# Shaping a minibinder against Pseudomonas RlmJ

The binder covers a surface of the Pseudomonas 23S rRNA methyltransferase RlmJ made of largely nonpolar strands, neighbouring helices and loops, with scattered charged residues. The binder itself is an 80-residue minibinder built from strands and helices.

Target sequence: RRVAVHLGEGWHVPRALLPVAEKRAVMLIDPPFEQLDEMKRCAVALKETIGRMRQTVAAIWYPIKDPRLLRRFYQDLAETGAPKLLRVELYVHPLDTPASLNGSGLAIANPPWGLEEELRELMPYLADKLGQTQGSWKMDWLIAE

Starting binder sequence: MRKEFEYKGKKIIIEYYKGKAIVIIFIIDDPKYGPLVVIMPKYYKKKISKKHKIARNAIIYSIIKRLGPEVADLVVSLFN

Folding the sequences together gives this model.
Amino acid sequence: RRVAVHLGEGWHVPRALLPVAEKRAVMLIDPPFEQLDEMKRCAVALKETIGRMRQTVAAIWYPIKDPRLLRRFYQDLAETGAPKLLRVELYVHPLDTPASLNGSGLAIANPPWGLEEELRELMPYLADKLGQTQGSWKMDWLIAE
Amino acid sequence: MRKEFEYKGKKIIIEYYKGKAIVIIFIIDDPKYGPLVVIMPKYYKKKISKKHKIARNAIIYSIIKRLGPEVADLVVSLFN
Repeated sequence: RRVAVHLGEGWHVPRALLPVAEKRAVMLIDPPFEQLDEMKRCAVALKETIGRMRQTVAAIWYPIKDPRLLRRFYQDLAETGAPKLLRVELYVHPLDTPASLNGSGLAIANPPWGLEEELRELMPYLADKLGQTQGSWKMDWLIAE
Repeated sequence: MRKEFEYKGKKIIIEYYKGKAIVIIFIIDDPKYGPLVVIMPKYYKKKISKKHKIARNAIIYSIIKRLGPEVADLVVSLFN
């Protein structure tokens, strides 16, 4: 039984810890997004993760004010080399609502079997229950097999 | 910010510092699927809206329960 806790720079984790001798790894990335370069750093971290251990399940949470501002981020994610990369997004306000966190998303590398099917049932429910005026969601593959 | 949790009878305390990450690593011996390592680089983070927290946590739970179900609730509880 093992739990380890380290204080350090989280962006170095893929290079420091991967590959692991255990054949399965999950990497959960949820940075604060208080600095402009953090989306690029997420994509770099995913690319390093996949390069060191191709089958790692990875999830990156990111905020959405305006998805048009995320085109470079989505492109960088698609260039990470992940075998599969699923994008799932939830919008709780109309996308042109100023000064709000209108949506959020998860980019999921190597999603476990059955996850996409479950999310097709879960996401409409979440959009209905969590949307302020008119919630919505979308899900698609940034990298398909 | 400070969180406590128990894992297999041990109390673990995590204290976040602004500008630093704490890396939590679980090593799980799943009898059906074999060993799994869960790696959580955690940053000090301003609270996100409750709605986005609920959605993130539901999706993360769905991921972890398919890989190492015994830690799914614990992993989700460690997100801000």

Every structure and effect here comes from a model that predicts and rates the interface, not from measurement. Each candidate makes its swaps in the running best, initially the starting binder.

## The binder's strands and first helix

What happens with M40I in strand 4 and I63M in helix 1?

Prediction: Affinity is expected to stay about the same, so the starting binder remains the running best. Either residue at position 40 lies against target L28. Binder M63 keeps target P112 and L115 while trading I108 for V57 and A59, apparently an even exchange of nonpolar contacts.

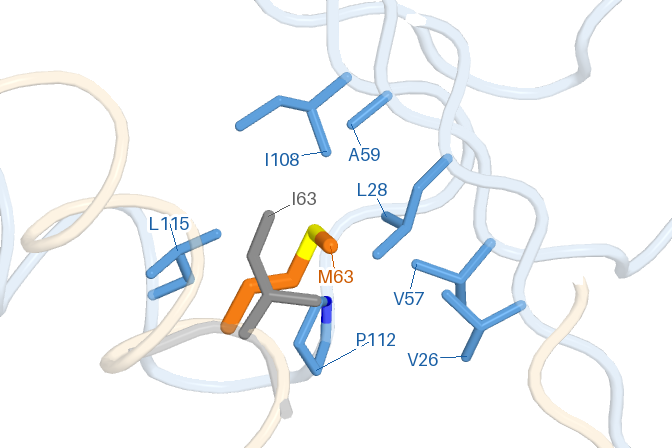
I63M near target V57, A59, I108, P112 and L115, with the old side chain gray, the new one orange and target residues blue. Here and below, any dashes link polar atoms that lie close in one sampled model; the discussion ignores those that don't recur across predictions.

How do I27W in strand 3 and H52Q in helix 1 fare?

Prediction: Little change in affinity is expected, and neither swap is kept. The tryptophan leaves target E22 for R2, V3 and A4. The glutamine gives up target V92 and hydrogen bonds to the backbone of G103 instead of to L101 and S104. Gains and losses may cancel.

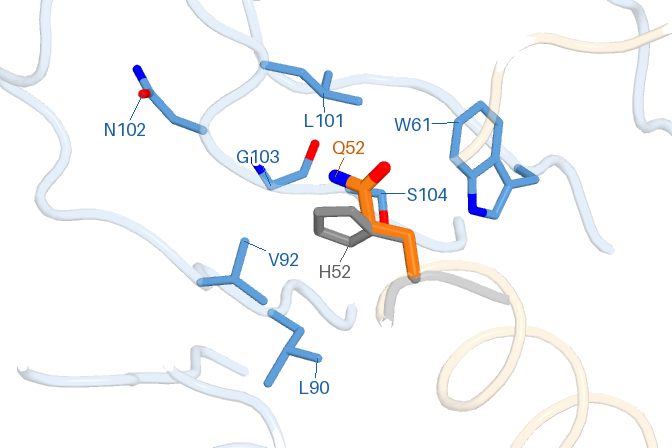
H52Q beside target V92, L101, G103 and S104.

What follows from I24F and F26H, both in strand 3?

Prediction: This candidate is expected to reduce affinity greatly and is dropped. Binder F24 reaches target L17, but the more polar H26 loses the contact with target V3 and only grazes E22. The whole binder shifts and its V23 and I25 leave target V13 and L17, suggesting that the strand no longer fits as before.

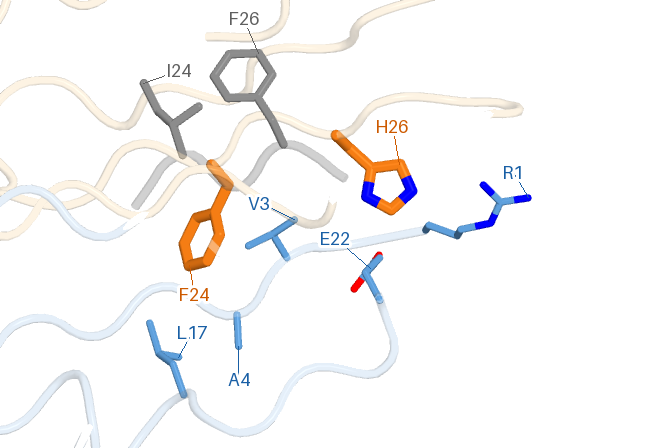
I24F and F26H near target V3, L17 and E22, with the old binder laid onto the new pose.

## Strand 4 and its surroundings

What about P35Q and K45M, in the loops flanking strand 4?

Prediction: The pair is expected to reduce affinity and is set aside. Binder Q35 retains the proline's contacts, while uncharged M45 loses target P32 and the salt bridge to D30. Binder K46 takes over that bridge, however, so the contacts do not clearly explain the decline.

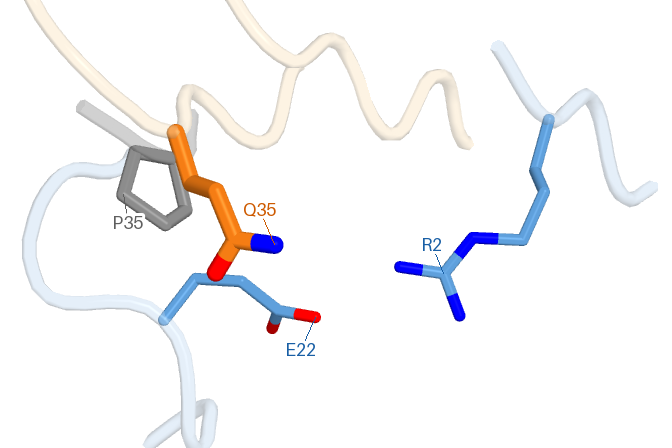
P35Q with target R2 and E22.

Do I22E in strand 3 and the loop swap P35T make a difference?

Prediction: Expected affinity holds roughly level, and the running best stands. Position 22 has little contact before or after. Binder T35 stays against target E22 but loses the backbone hydrogen bond to R24. Binder K46 again replaces K45 at target D30, here without an evident cost.

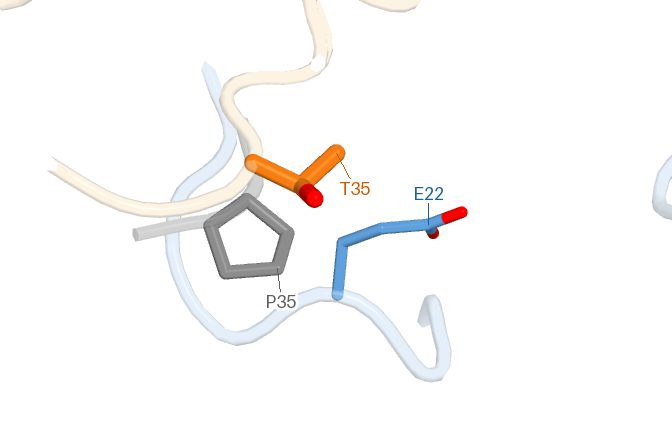
P35T next to target E22.

How does strand 4 respond to I39K and P41L?

Prediction: The swaps are expected to leave affinity much as it is and are not adopted. Binder K39 keeps its backbone pairing but exchanges target L17 and M27 for W11. Binder L41 adds backbone hydrogen bonds to target L28 and D30, which may offset placing a charge at a nonpolar site.

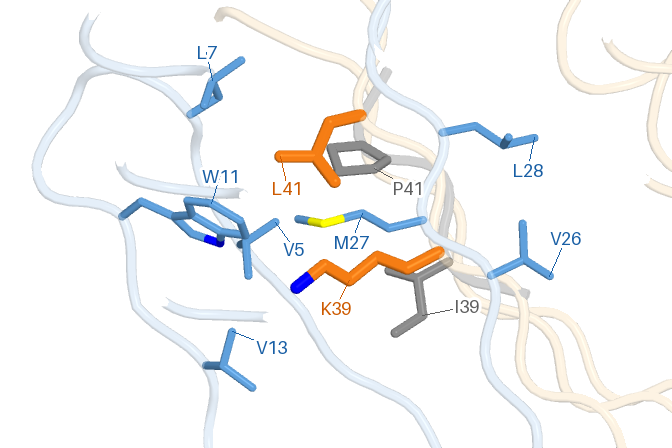
I39K and P41L among target L7, W11, V13, M27 and L28.

What comes of I39M in strand 4 with I59F in helix 1?

Prediction: A large reduction in affinity is expected, so the candidate is discarded. Binder M39 leaves target L17 and M27 for G10, V13 and I29, and loses backbone pairing with V26. The bulkier F59 loses target L119, and the binder changes position. Either swap could be disturbing a fit suited to isoleucine.

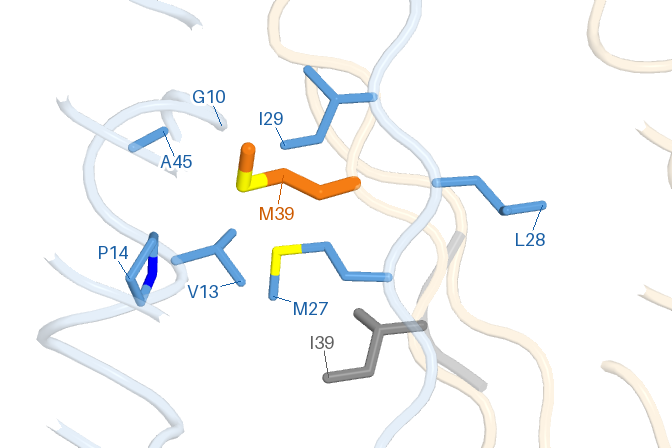
I39M near target G10, V13, M27 and I29, with the old binder superimposed on the new pose.

What is the effect of Y43F in strand 4 and R66K in helix 1?

Prediction: Together they are expected to enhance affinity, and this candidate becomes the running best. Without the hydroxyl, binder F43 loses a hydrogen bond to the target W11 backbone, but its ring stays among G10, W11, P31 and P32 and adds D30. Binder K66 keeps the salt bridge to target E118 while losing L115 and the hydrogen bonds to W113 and G114. A better seated ring is one possible reason, though neither swap is tested alone.

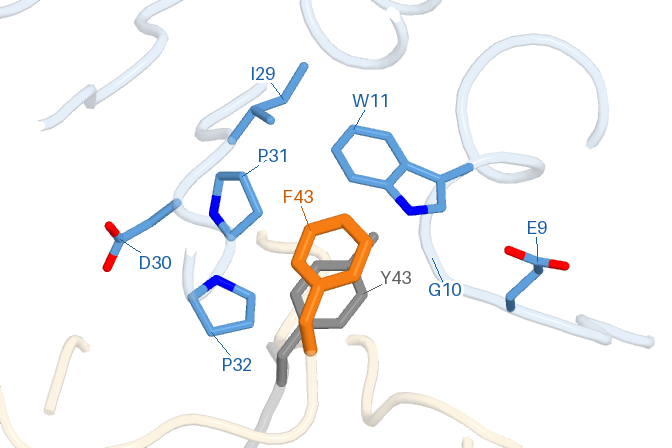
Y43F against target G10, W11, D30, P31 and P32.

## The strands and their charged neighbours

Where do I22K and I27R in strand 3 lead?

Prediction: Enhanced affinity is expected, and both swaps join the running best. Binder I27 only skims target R2 and E22, whereas R27 forms a salt bridge with E22. Binder K22 merely brushes target G10. The new charge pair is a plausible cause, but the swaps' effects cannot be separated.

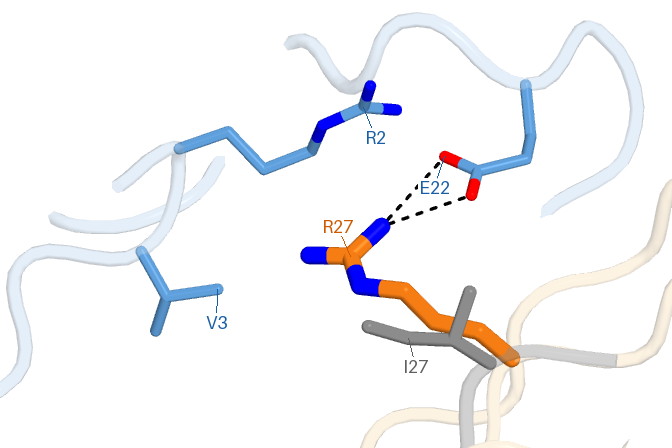
I27R with target R2, V3 and E22.

What if V23T in strand 3 accompanies the loop swap Y33E?

Prediction: No appreciable change in affinity is expected, and the pair is left behind. The more polar T23 holds target V13 but loses L17. Position 33 bonds to target R24 through its backbone, which may be why a very different side chain is tolerated.

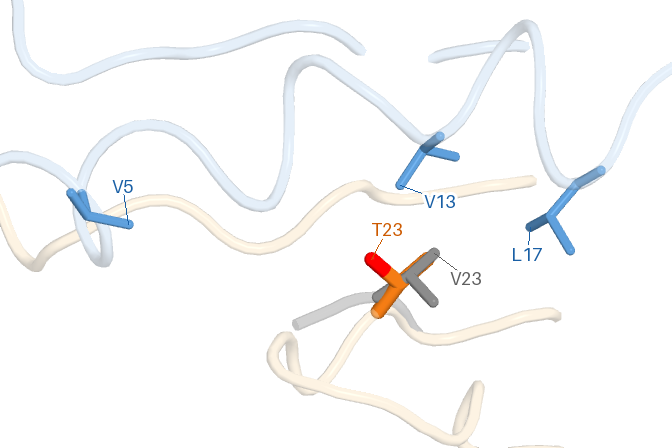
V23T near target V5, V13 and L17.

How do F43I in strand 4 and R56A in helix 1 compare with the running best?

Prediction: They are expected to reduce affinity and are not kept. Binder I43 covers less of the target than the ring does, losing G10 and D30. The short A56 gives up the salt bridge to target D30 and scarcely reaches W61. Either loss could account for the result.

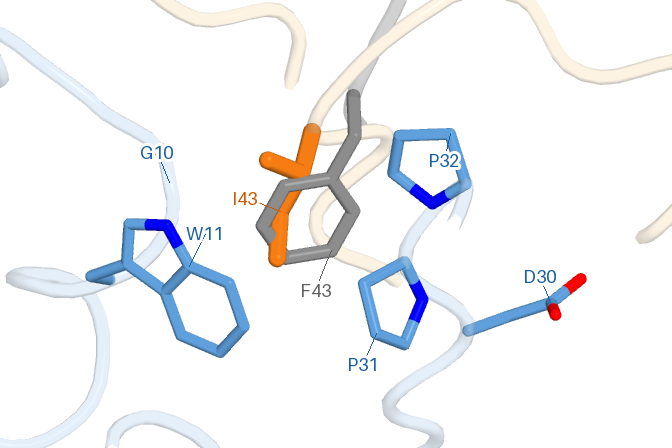
F43I beside target G10, W11, D30, P31 and P32.

And L36E in strand 4 with I60V in helix 1?

Prediction: Reduced affinity is expected, leaving the running best unchanged. Binder V60 still meets target L28, and E36 gains a salt bridge to target R24. Yet binder Y33, G34 and P35 lose their backbone hydrogen bonds to that arginine, so the new charge pair may displace a more useful arrangement.

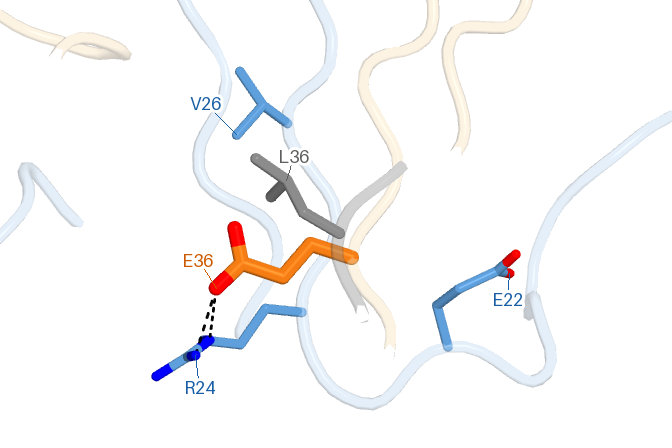
L36E with target E22, R24 and V26.

What does P41I in strand 4 do alone?

Prediction: This swap is expected to enhance affinity and enters the running best. Isoleucine retains target G10, V13 and M27, adds I29, and forms backbone hydrogen bonds with L28 and D30. Proline has no amide hydrogen to donate, so replacing it probably lets the strands pair further. Leucine makes the same bonds in the earlier candidate, where I39K may mask a benefit.

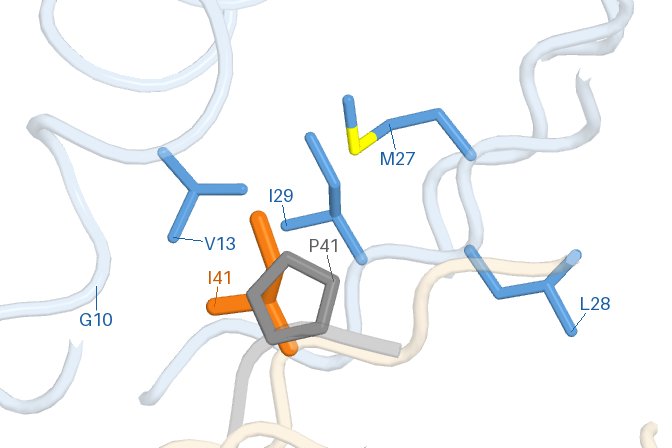
P41I among target G10, V13, M27, L28 and I29.

## Helix 1 and side chains along the sheet

Does I63L in helix 1 matter?

Prediction: Affinity is expected to be similar, so I63 stays. Leucine keeps target I108, P112 and L115 and adds V57. Taken with the methionine variant, this suggests a patch that accepts several nonpolar shapes.

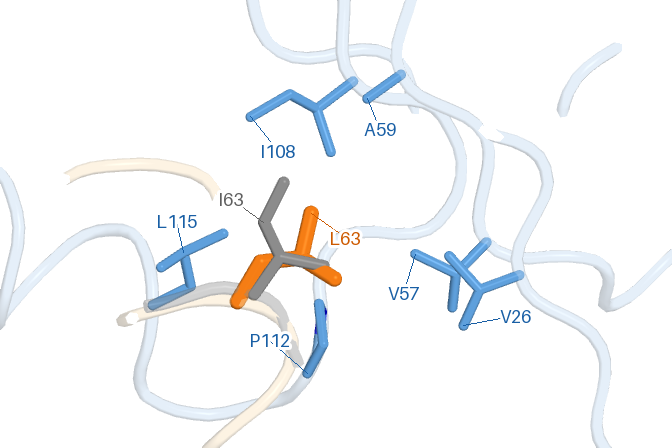
I63L near target V57, I108, P112 and L115.

What results from the loop swap G19F and K51N in helix 1?

Prediction: The candidate is expected to leave affinity about level and is not adopted. Binder F19 gains contact with target V5, G8 and E9. The shorter N51 keeps its hydrogen bond to the target L130 backbone but loses the one to Q132. These changes may balance, or each may matter little.

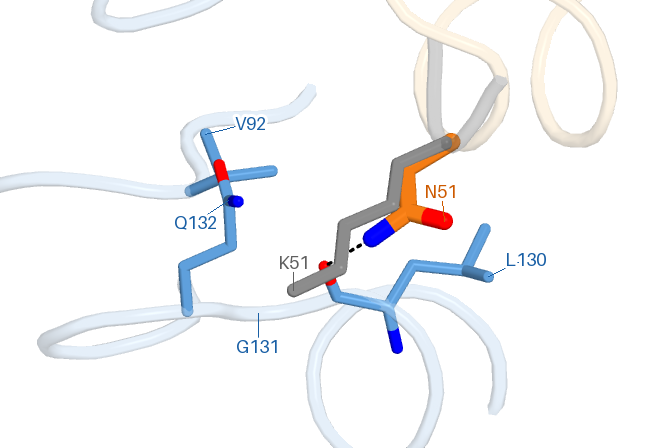
K51N beside target V92, L130, G131 and Q132.

How does helix 1 take I54M and A58L?

Prediction: Expected affinity hardly moves, and the running best stands. The contacts of binder position 54 with target L130 and position 58 with target L126 both become glancing. Longer side chains apparently give no closer fit here.

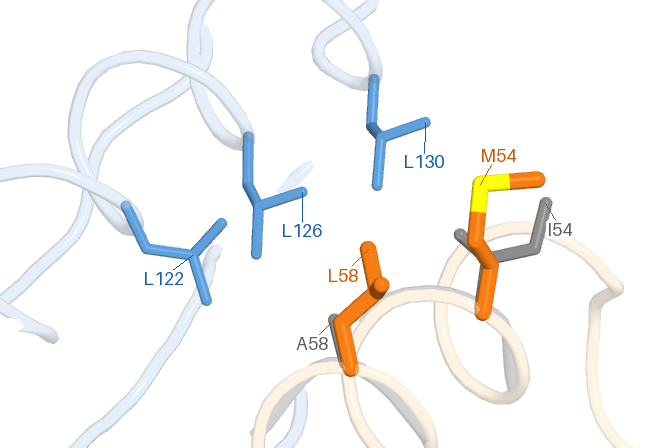
I54M and A58L facing target L122, L126 and L130.

What does V23T in strand 3 do by itself?

Prediction: It is expected to have little effect on affinity, and valine stays. Threonine trades contact with target V13 for a hydrogen bond to the backbone of L7, seemingly an even exchange.

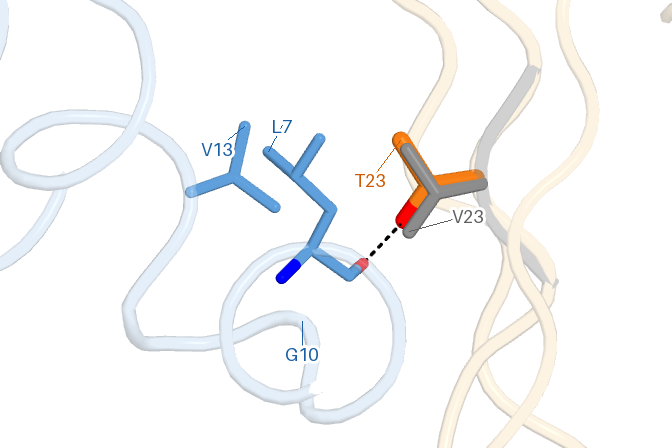
V23T with target L7, G10 and V13.

What about V38I in strand 4?

Prediction: About the same affinity is expected, so the swap is not kept. Despite its extra carbon, isoleucine holds target V26 and loses L28, at no evident cost.

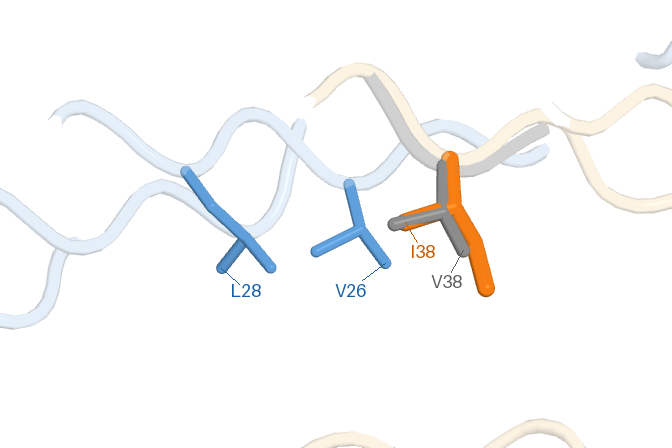
V38I alongside target V26 and L28.

How does K66P in helix 1 fare?

Prediction: Affinity is expected to remain much the same, and lysine stays. Proline keeps target P112 but loses G114 and the salt bridge to E118, which suggests that this bridge is dispensable.

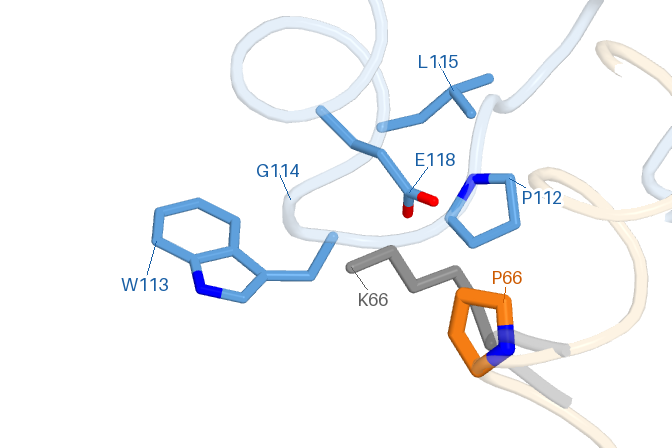
K66P near target P112, G114 and E118.

## The whole interface

The overall best design carries I22K, I27R, P41I, Y43F and R66K. Together these swaps are expected to enhance affinity greatly over the start, and the interface is predicted with confidence.

Final binder sequence: MRKEFEYKGKKIIIEYYKGKAKVIIFRIDDPKYGPLVVIMIKFYKKKISKKHKIARNAIIYSIIKKLGPEVADLVVSLFN

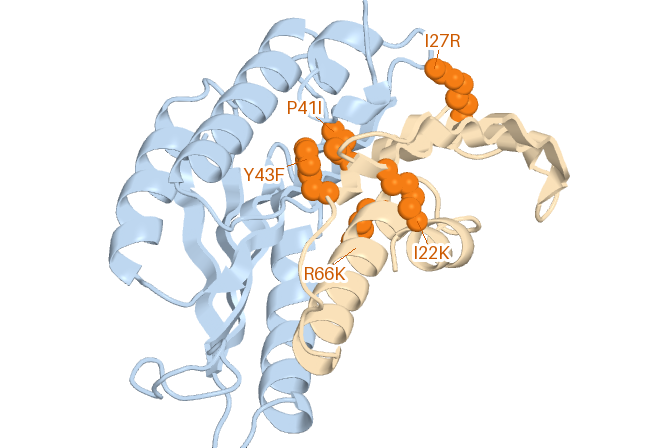
The final complex, with the target pale blue, the binder pale orange and side chains that differ from the start as orange spheres.

The predictions favor a binder whose strand 4 pairs along target R24 to D30, with nonpolar side chains from binder positions 37 to 41. The clearest evidence is for isoleucine over proline at 41. Paired swaps also support phenylalanine at binder 43, against target W11, P31 and P32, and arginine at binder 27, opposite target E22. In helix 1, the favored design keeps R56 by target D30 and W61, and aliphatic residues at 59 and 63 against the target's nonpolar surface. Binder positions 23, 38, 63 and 66 tolerate the alternatives tried.

The predictions disfavor combinations that shift the binder, as I24F with F26H and I39M with I59F do. They also argue against removing both the ring at 43 and the arginine at 56, against L36E with I60V, which costs the loop its backbone bonds to target R24, and, for less clear reasons, against P35Q with K45M.